# Swaps in a nanobody against hypoxic response protein 1

The nanobody covered a mixed surface on hypoxic response protein 1 from Fundidesulfovibrio. Loops rich in hydrophobic side chains ran between a strand phenylalanine and a helical face bearing both acids and lysines. Every structure and binding outcome here came from prediction, and none was measured.

Target sequence: MKVKDAMSKRIMFVGKDATAAQAMRIMAENNMRRLMVEVDKAGEIYGAVTVRDMIAKVIAPGLDPTAVRVADIMNVKLVAASPEDSLQDAAKVMEEKNVAGMPVFEGTKLVGVIAMWDILIALGVHGKAS

Starting nanobody: QVQLQESGGGLVQAGGSLRLSCAASERTIEDYSVGWFRQGPGKEREFAAAIGNVDDETYYADSVKGRFTISRDNDKNTVYLQMNSLKPDDTAVYYCAAVLFYSRGALRKADGYNYWGQGTQVTVSS

Here is the predicted structure of the unmutated complex.
């Protein structure tokens, strides 16, 4: 099975100028652990913010989530997958890079997101990796 | 957006060495994965080397492995391609390219990059 077979095509975004509090609310209300950020108006540069970013960069240091901007805590060095990657290779990258999920790019086009749960469901529902 | 300029090309005898530079402006090259591609006369553009932006993991085409070394100097906002033991088959226009994300498979492919330099000519005489 490949990344394209398990990825979600529903990509959740947050603005770079939104507060961490707003981003946390979007995550909670939509049961999302990762939000993508459109960095430039041309849609060529993306960032991401995760639950782990909220914990590590806002909550644990004791910062006020209403005073922290997404742009202040987002990651712009993105670990990503391609649609043609195997699920096993994607899982290996997630483990090696210590990420729970990745955007999926076809070339430079953002086409989806894949998380550890998506891999588990795809392999658990279909029985065996191909 | 990042702007890239290659330099360091030229004429060199077989067995010689060159160091290509990919200098960035407008943005910090440290944030980018960077690749080198080359296009020989009458050939398609092909992958030579890349360095990822997360852990500086490096990748090489089999044809250059052991002879070429890609490296990053963030203080000079530059990525280098050290080319040793050059062969006539290494003759090409060399392009650097950049992208803000890391994908193990996509860094070897030209369509995995958003930004491109203008190219620098390397000619290896026999």
């Amino acid at each position: 099975m490949k990344v394209k077979d398990a990825m979600s095509k529903r990509i959740m975004f947050v603005g770079k100028d939104a507060t961490a509090a707003q981003a946390m609310r979007i995550m909670a209300e939509n049961n999302m652990r990762r939000l993508m950020v459109e960095v430039d108006k041309a849609g060529e540069i993306y960032g991401a913010v995760t639950v782990r970013d909220m914990i590590a960069k806002v909550i644990a240091p004791g910062l006020d989530p209403t005073a922290v901007r997404v742009a202040d805590i987002m990651n712009v060095k993105l670990v990503a997958a391609s649609p043609e990657d195997s699920l096993q290779d994607a899982a290996k990258v997630m483990e090696e890079k210590n990420v729970a999920g990745m955007p999926v790019f076809e070339g430079t086009k953002l086409v989806g997101v894949i998380a550890m749960w998506d891999i588990l469901i795809a392999l658990g529902v279909h029985g065996k990796a191909s | 957006q990042v702007q890239l300029q290659e330099s360091g090309g030229g004429l060199v005898q077989a067995g010689g060495s060159l160091r290509l530079s990919c200098a960035a402006s407008e943005r910090t090259i440290e944030d980018y994965s960077v690749g080198w591609f080359r296009q020989g006369p009458g050939k398609e553009r092909e992958f030579a080397a890349a360095i990822g932006n997360v852990d500086d993991e490096t990748y090489y085409a089999d044809s250059v492995k052991g002879r070429f070394t890609i490296s990053r100097d963030n203080d000079k906002n530059t990525v280098y391609l050290q080319m040793n033991s050059l062969k006539p088959d290494d003759t090409a226009v060399y392009y650097c390219a950049a992208v803000l994300f890391y994908s193990r498979g996509a860094l070897r492919k030209a369509d995995g990059y958003n930004y491109w330099g203008q190219g620098t000519q390397v000619t290896v005489s026999s």

Residues were numbered sequentially along each chain, without an antibody numbering scheme. At each step a script made one or two swaps in the parent sequence, meaning the best design up to that point.

## Proline in place of Val54, arginine in place of Tyr115

This variant looked like a worse binder than the parent sequence in the prediction. Val54 in CDR2 had packed against target Val79, while Tyr115 in CDR3 had grazed target Glu44 and Ile45. The variant could not be placed confidently on the target. Proline may have strained the loop, but the two effects were inseparable.

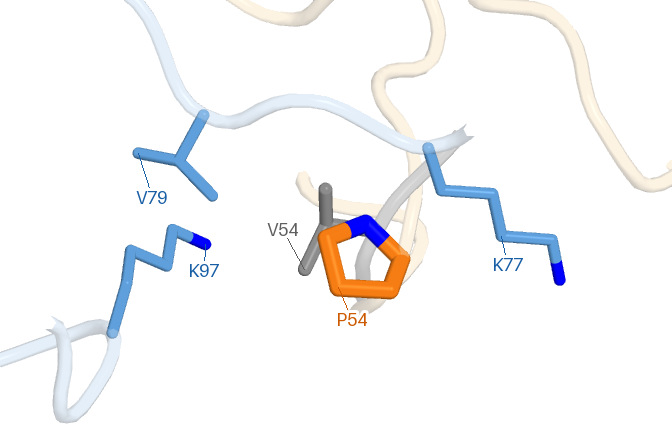
Proline in place of Val54 near target Lys77, Val79 and Lys97, with the old side chain gray, the new one orange and target residues blue. In every panel, a dashed line is a polar contact in that particular model; the text follows the consensus of the predictions, so the two can differ.

## Tyrosine in place of Arg104, aspartate in place of Tyr113

These CDR3 swaps seemed to hurt predicted binding. Arg104 had formed a salt bridge with target Glu96, and Tyr113 had only brushed target Thr108. No reliable complex emerged. Neutral tyrosine could not replace the charge pairing, a plausible cost, though the aspartate may also have contributed.

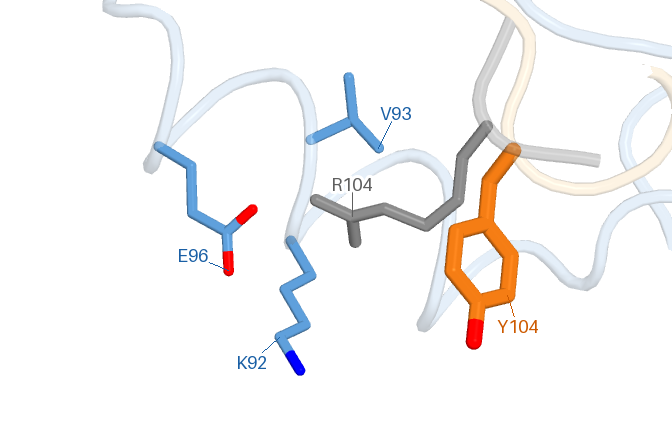
Tyrosine in place of Arg104, with target Lys92, Val93 and Glu96.

## Glycine in place of Ser103

With this CDR3 swap, the target was predicted to find the nanobody a looser partner. Ser103 had rested on target Ala80 and hydrogen-bonded to target Ser82, and the variant's position was uncertain. Glycine removed the hydroxyl and added backbone freedom, either of which could have unsettled the loop.

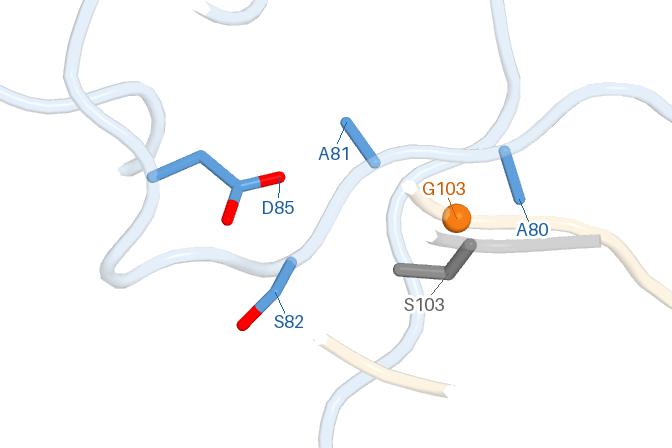
Glycine in place of Ser103, with target Ala80, Ala81, Ser82 and Asp85.

## Glycine in place of Glu30, histidine in place of Tyr102

This pair impaired modelled binding. Glu30 in CDR1 had made a salt bridge with target Lys77. Tyr102 in CDR3 had formed backbone hydrogen bonds with target Leu78 and Ala80 while packing against target Val79 and Lys97. The variant found no dependable placement, perhaps through the lost charge, the smaller and more polar ring, or both.

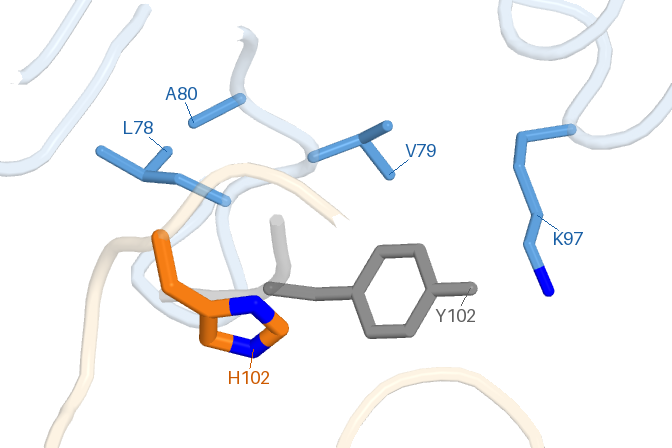
Histidine in place of Tyr102, laid onto the earlier design's pose, with target Leu78, Val79, Ala80 and Lys97.

## Arginine in place of Leu100, tyrosine in place of Phe101

Per the model, these CDR3 swaps probably left recognition about the same. Arg100 packed on target Ile45 as leucine had. Phe101 had lain against target Leu78, Ala80, Phe105 and Thr108. Tyr101 kept Leu78 and Phe105, added Ile45 and Tyr46, and hydrogen-bonded to the Tyr46 backbone.

Elsewhere, binder Ser103 gained packing on target Ala81 and Ser82. However, binder Asn53 left target Lys77, and binder Tyr102 lost its Leu78 bond and Val79 packing. Gains and losses apparently cancelled, and the parent sequence stayed.

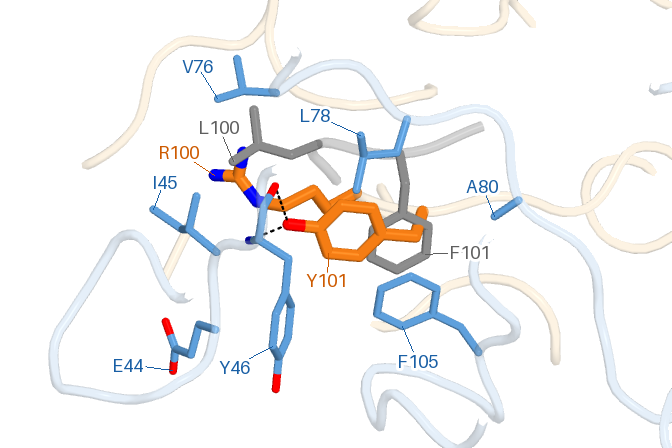
Arginine in place of Leu100 and tyrosine in place of Phe101, with target Ile45, Tyr46, Leu78, Ala80 and Phe105.

## Isoleucine in place of Tyr115

This variant was expected to keep roughly the affinity of the parent sequence. The tyrosine's faint contact with target Glu44 and Ile45 disappeared, while binder Arg104 picked up target Val93. The ring seemed to contribute little at this stage, and the swap was not kept.

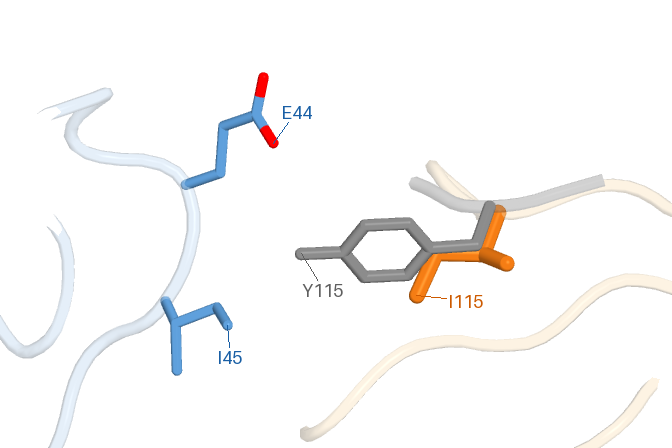
Isoleucine in place of Tyr115, with target Glu44 and Ile45.

## Methionine in place of Ser103, histidine in place of Asn114

The modelled variant looked like a poorer binder than the parent sequence. Ser103 had bonded to target Ser82, and Asn114 in CDR3 had packed on target Thr108. The new complex was too uncertain to read. Methionine, like glycine earlier, lacked the serine hydroxyl, which suggested a shared cause, although histidine's part was unresolved.

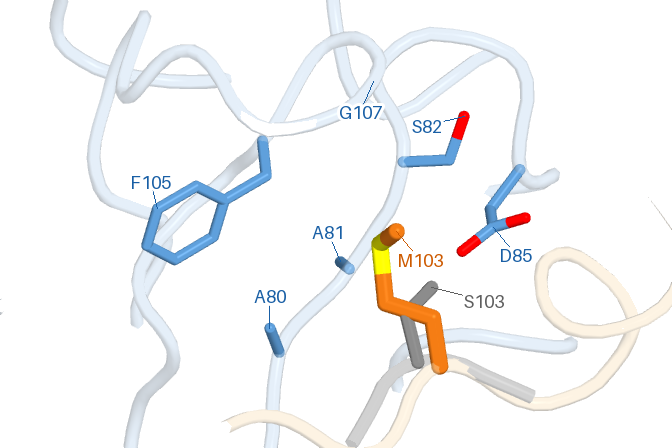
Methionine in place of Ser103, with target Ala80, Ala81, Ser82, Asp85, Phe105 and Gly107.

## Asparagine in place of Gly105, alanine in place of Asn114

These CDR3 swaps seemed to help predicted binding. Gly105 had held no steady contact, whereas Asn105 hydrogen-bonded to target Asp85, an acid well suited to an amide donor. Ala114 preserved the packing on target Thr108. Binder Arg104 gained target Val93, and binder Asn53 lost target Lys77. The new bond was a plausible reason, but neither swap was tested alone. Both entered the parent sequence.

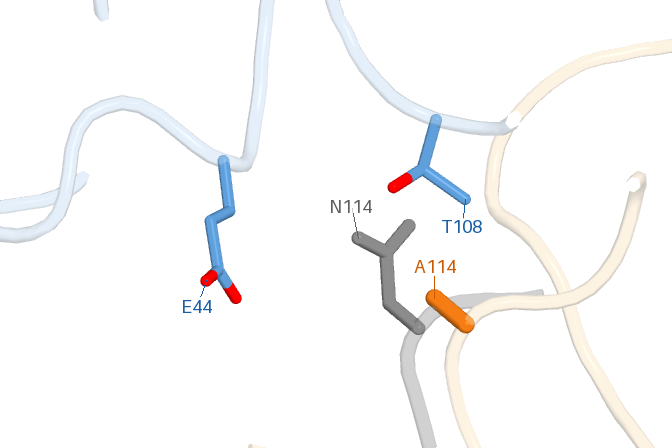
Alanine in place of Asn114, with target Glu44 and Thr108.

## Serine in place of Arg104

Given this swap, the target was expected to hold the nanobody less tightly. Arg104 had packed on target Val93 and paired with target Glu96, despite lying near the like charge of target Lys97. Serine made no lasting contact. Together with the earlier tyrosine variant, this suggested that both reach and positive charge were useful here.

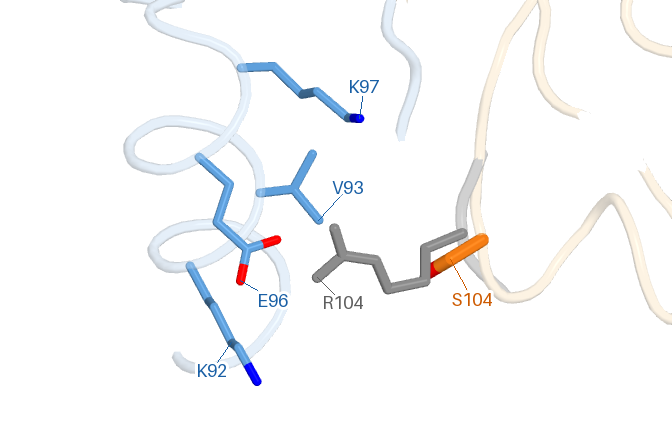
Serine in place of Arg104, with target Lys92, Val93, Glu96 and Lys97.

## Leucine in place of Phe101

This swap weakened computed binding. Phenylalanine had covered target Leu78, Ala80 and Phe105, while leucine reached only Leu78 and Phe105. A smaller aliphatic side chain apparently filled this hydrophobic patch less well than a broad ring.

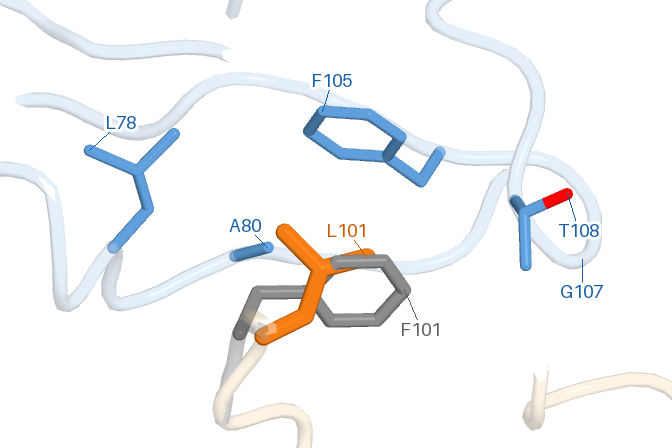
Leucine in place of Phe101, with target Leu78, Ala80, Phe105, Gly107 and Thr108.

## Glutamate in place of Phe101

Per the model, glutamate probably impaired recognition severely. No trustworthy arrangement replaced the ring's packing on target Leu78, Ala80 and Phe105. Burying a carboxylate among nonpolar groups costs it its water without supplying a partner, which could explain so large a drop.

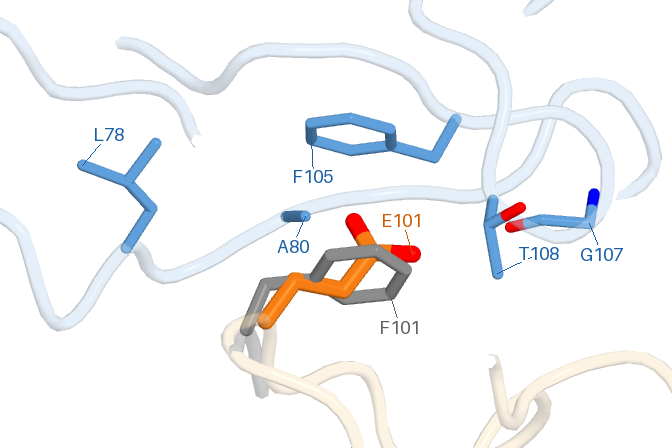
Glutamate in place of Phe101, laid onto the earlier design's pose, with target Leu78, Ala80, Phe105, Gly107 and Thr108.

## Tryptophan in place of Tyr102

This variant was predicted to gain affinity. Trp102 retained the backbone bonds to target Leu78 and Ala80 and the packing on Val79 and Lys97, and it also reached target Val93. Binder Asn53 regained target Lys77, and binder Arg104 no longer sat close to Lys97. The larger ring probably covered more nonpolar surface between loop and helix. It joined the parent sequence.

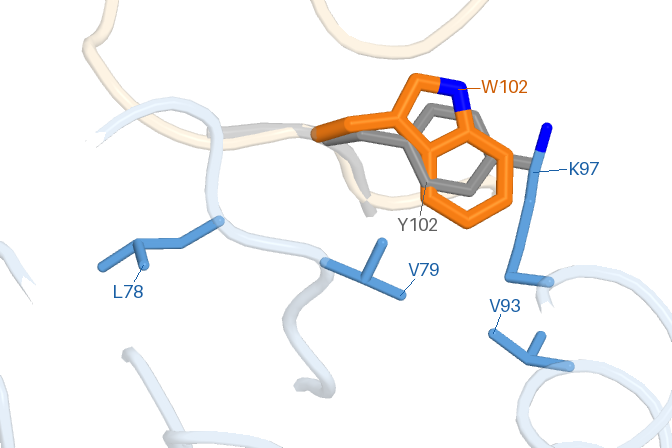
Tryptophan in place of Tyr102, with target Leu78, Val79, Val93 and Lys97.

## Serine in place of Gly112

The serine variant looked like a better binder in the prediction and became the parent sequence. Old and new residues at this CDR3 position both merely skimmed target Gly107 and Thr108, so contacts did not explain the gain. Serine may have steadied the loop.

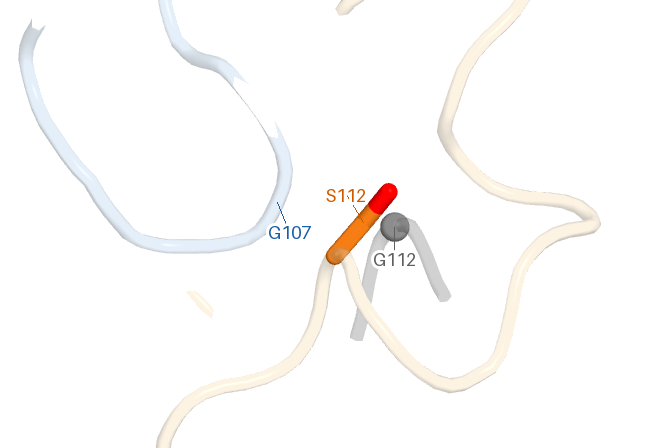
Serine in place of Gly112, with target Gly107.

## Glutamine in place of Asn53

This CDR2 swap seemed to hurt predicted binding badly. Both amides packed against target Lys77, leaving the large loss unexplained by contacts. The extra methylene may have disturbed the fit or the shape of the loop.

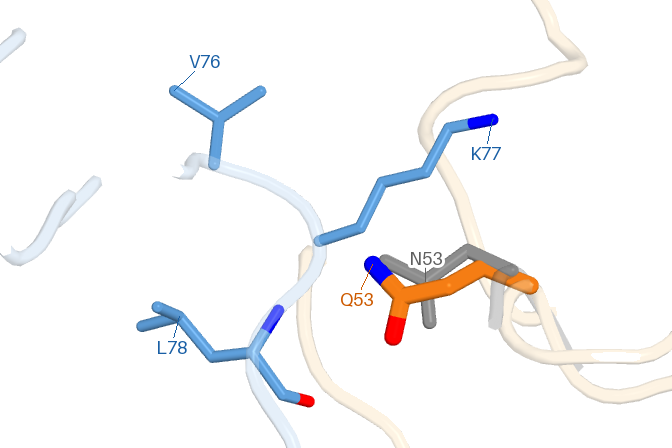
Glutamine in place of Asn53, with target Val76, Lys77 and Leu78.

## Glutamate in place of Asp31

With this CDR1 swap, the target was predicted to find the nanobody an essentially unchanged partner. Asp31 had packed on target Val76, which the longer acid only grazed. That packing appeared to matter little, and aspartate stayed.

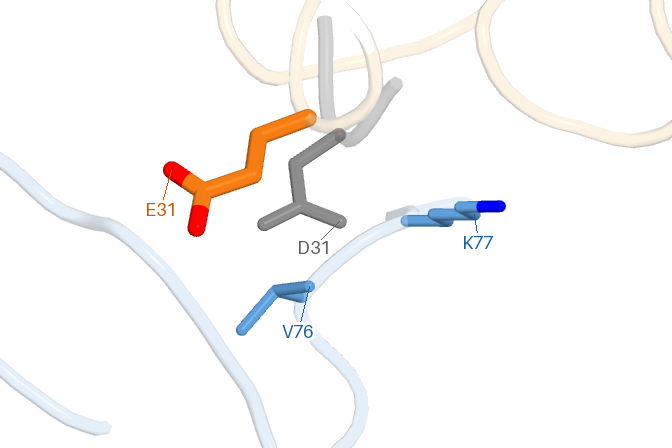
Glutamate in place of Asp31, with target Val76 and Lys77.

## Phenylalanine in place of Tyr32, glycine in place of Leu100

This pair improved modelled binding. Tyr32 in CDR1 had made no steady contact, but Phe32 packed on target Ile45, previously the partner of Leu100. Gly100 lightly touched target Val76, Lys77 and Leu78, and binder Glu30 added packing on Lys77. Removing leucine may have made room for the ring, although neither swap was isolated. Both were carried forward.

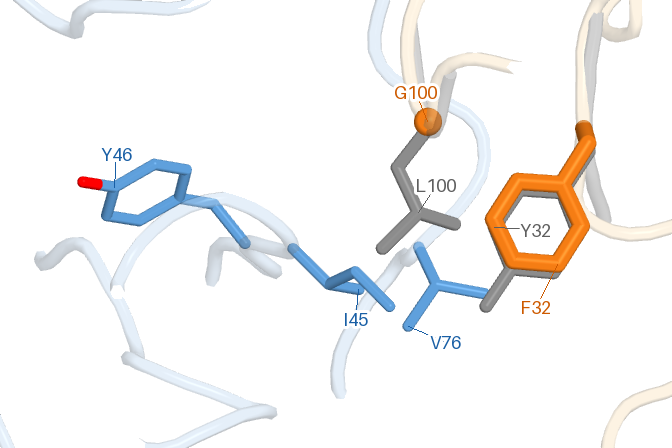
Phenylalanine in place of Tyr32 and glycine in place of Leu100, with target Ile45, Tyr46 and Val76.

## Serine in place of Asp111

Per the model, this CDR3 swap probably left recognition intact. Asp111 had made a backbone hydrogen bond with target Thr108 in the starting design, but by now only brushed target Gly107 and Thr108. Serine did the same, so the charge seemed dispensable. The parent sequence stayed.

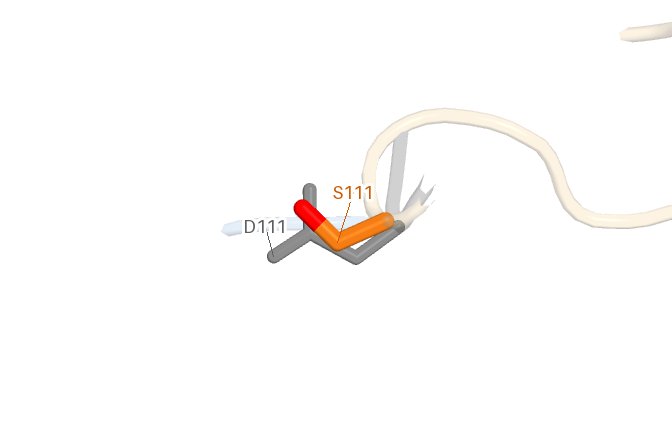
Serine in place of Asp111, with no target residue close enough to be drawn.

## The resulting design

The best design carried Phe32, Gly100, Trp102, Asn105, Ser112 and Ala114. It was predicted to bind far better than the starting nanobody, with a confidently modelled interface.

Final nanobody: QVQLQESGGGLVQAGGSLRLSCAASERTIEDFSVGWFRQGPGKEREFAAAIGNVDDETYYADSVKGRFTISRDNDKNTVYLQMNSLKPDDTAVYYCAAVGFWSRNALRKADSYAYWGQGTQVTVSS

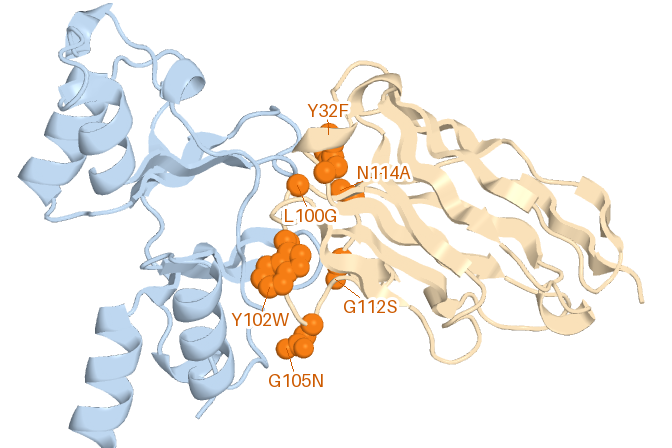
The whole final complex, with the target pale blue, the binder pale orange and side chains that differ from the start as orange spheres.

## What this target wanted

The predictions favored two neighboring aromatic residues in CDR3. Phe101 covered target Leu78, Ala80 and Phe105. Trp102 packed on target Val79, Val93 and Lys97 while its backbone bonded to Leu78 and Ala80. A further ring at binder position 32, introduced together with glycine at 100, covered target Ile45.

Around this core, the models favored a long cation at binder position 104 for target Glu96 and a short amide at 53 beside target Lys77. Asn105, bonded to target Asp85, was favored in combination with Ala114. Serine was preferred to glycine at binder positions 103 and 112, though neither serine held a steady contact in the final complex. Binder Glu30 paired with target Lys77, and binder Asp55 and Glu57 with target Lys97, but none of these acids was tested alone.

Binder positions 31, 111 and 115 tolerated the single swaps tried. The predictions argued against shrinking Phe101, replacing Ser103 with glycine or stripping Arg104 of its reach and charge, and most strongly against an acid at 101 or a longer amide at 53.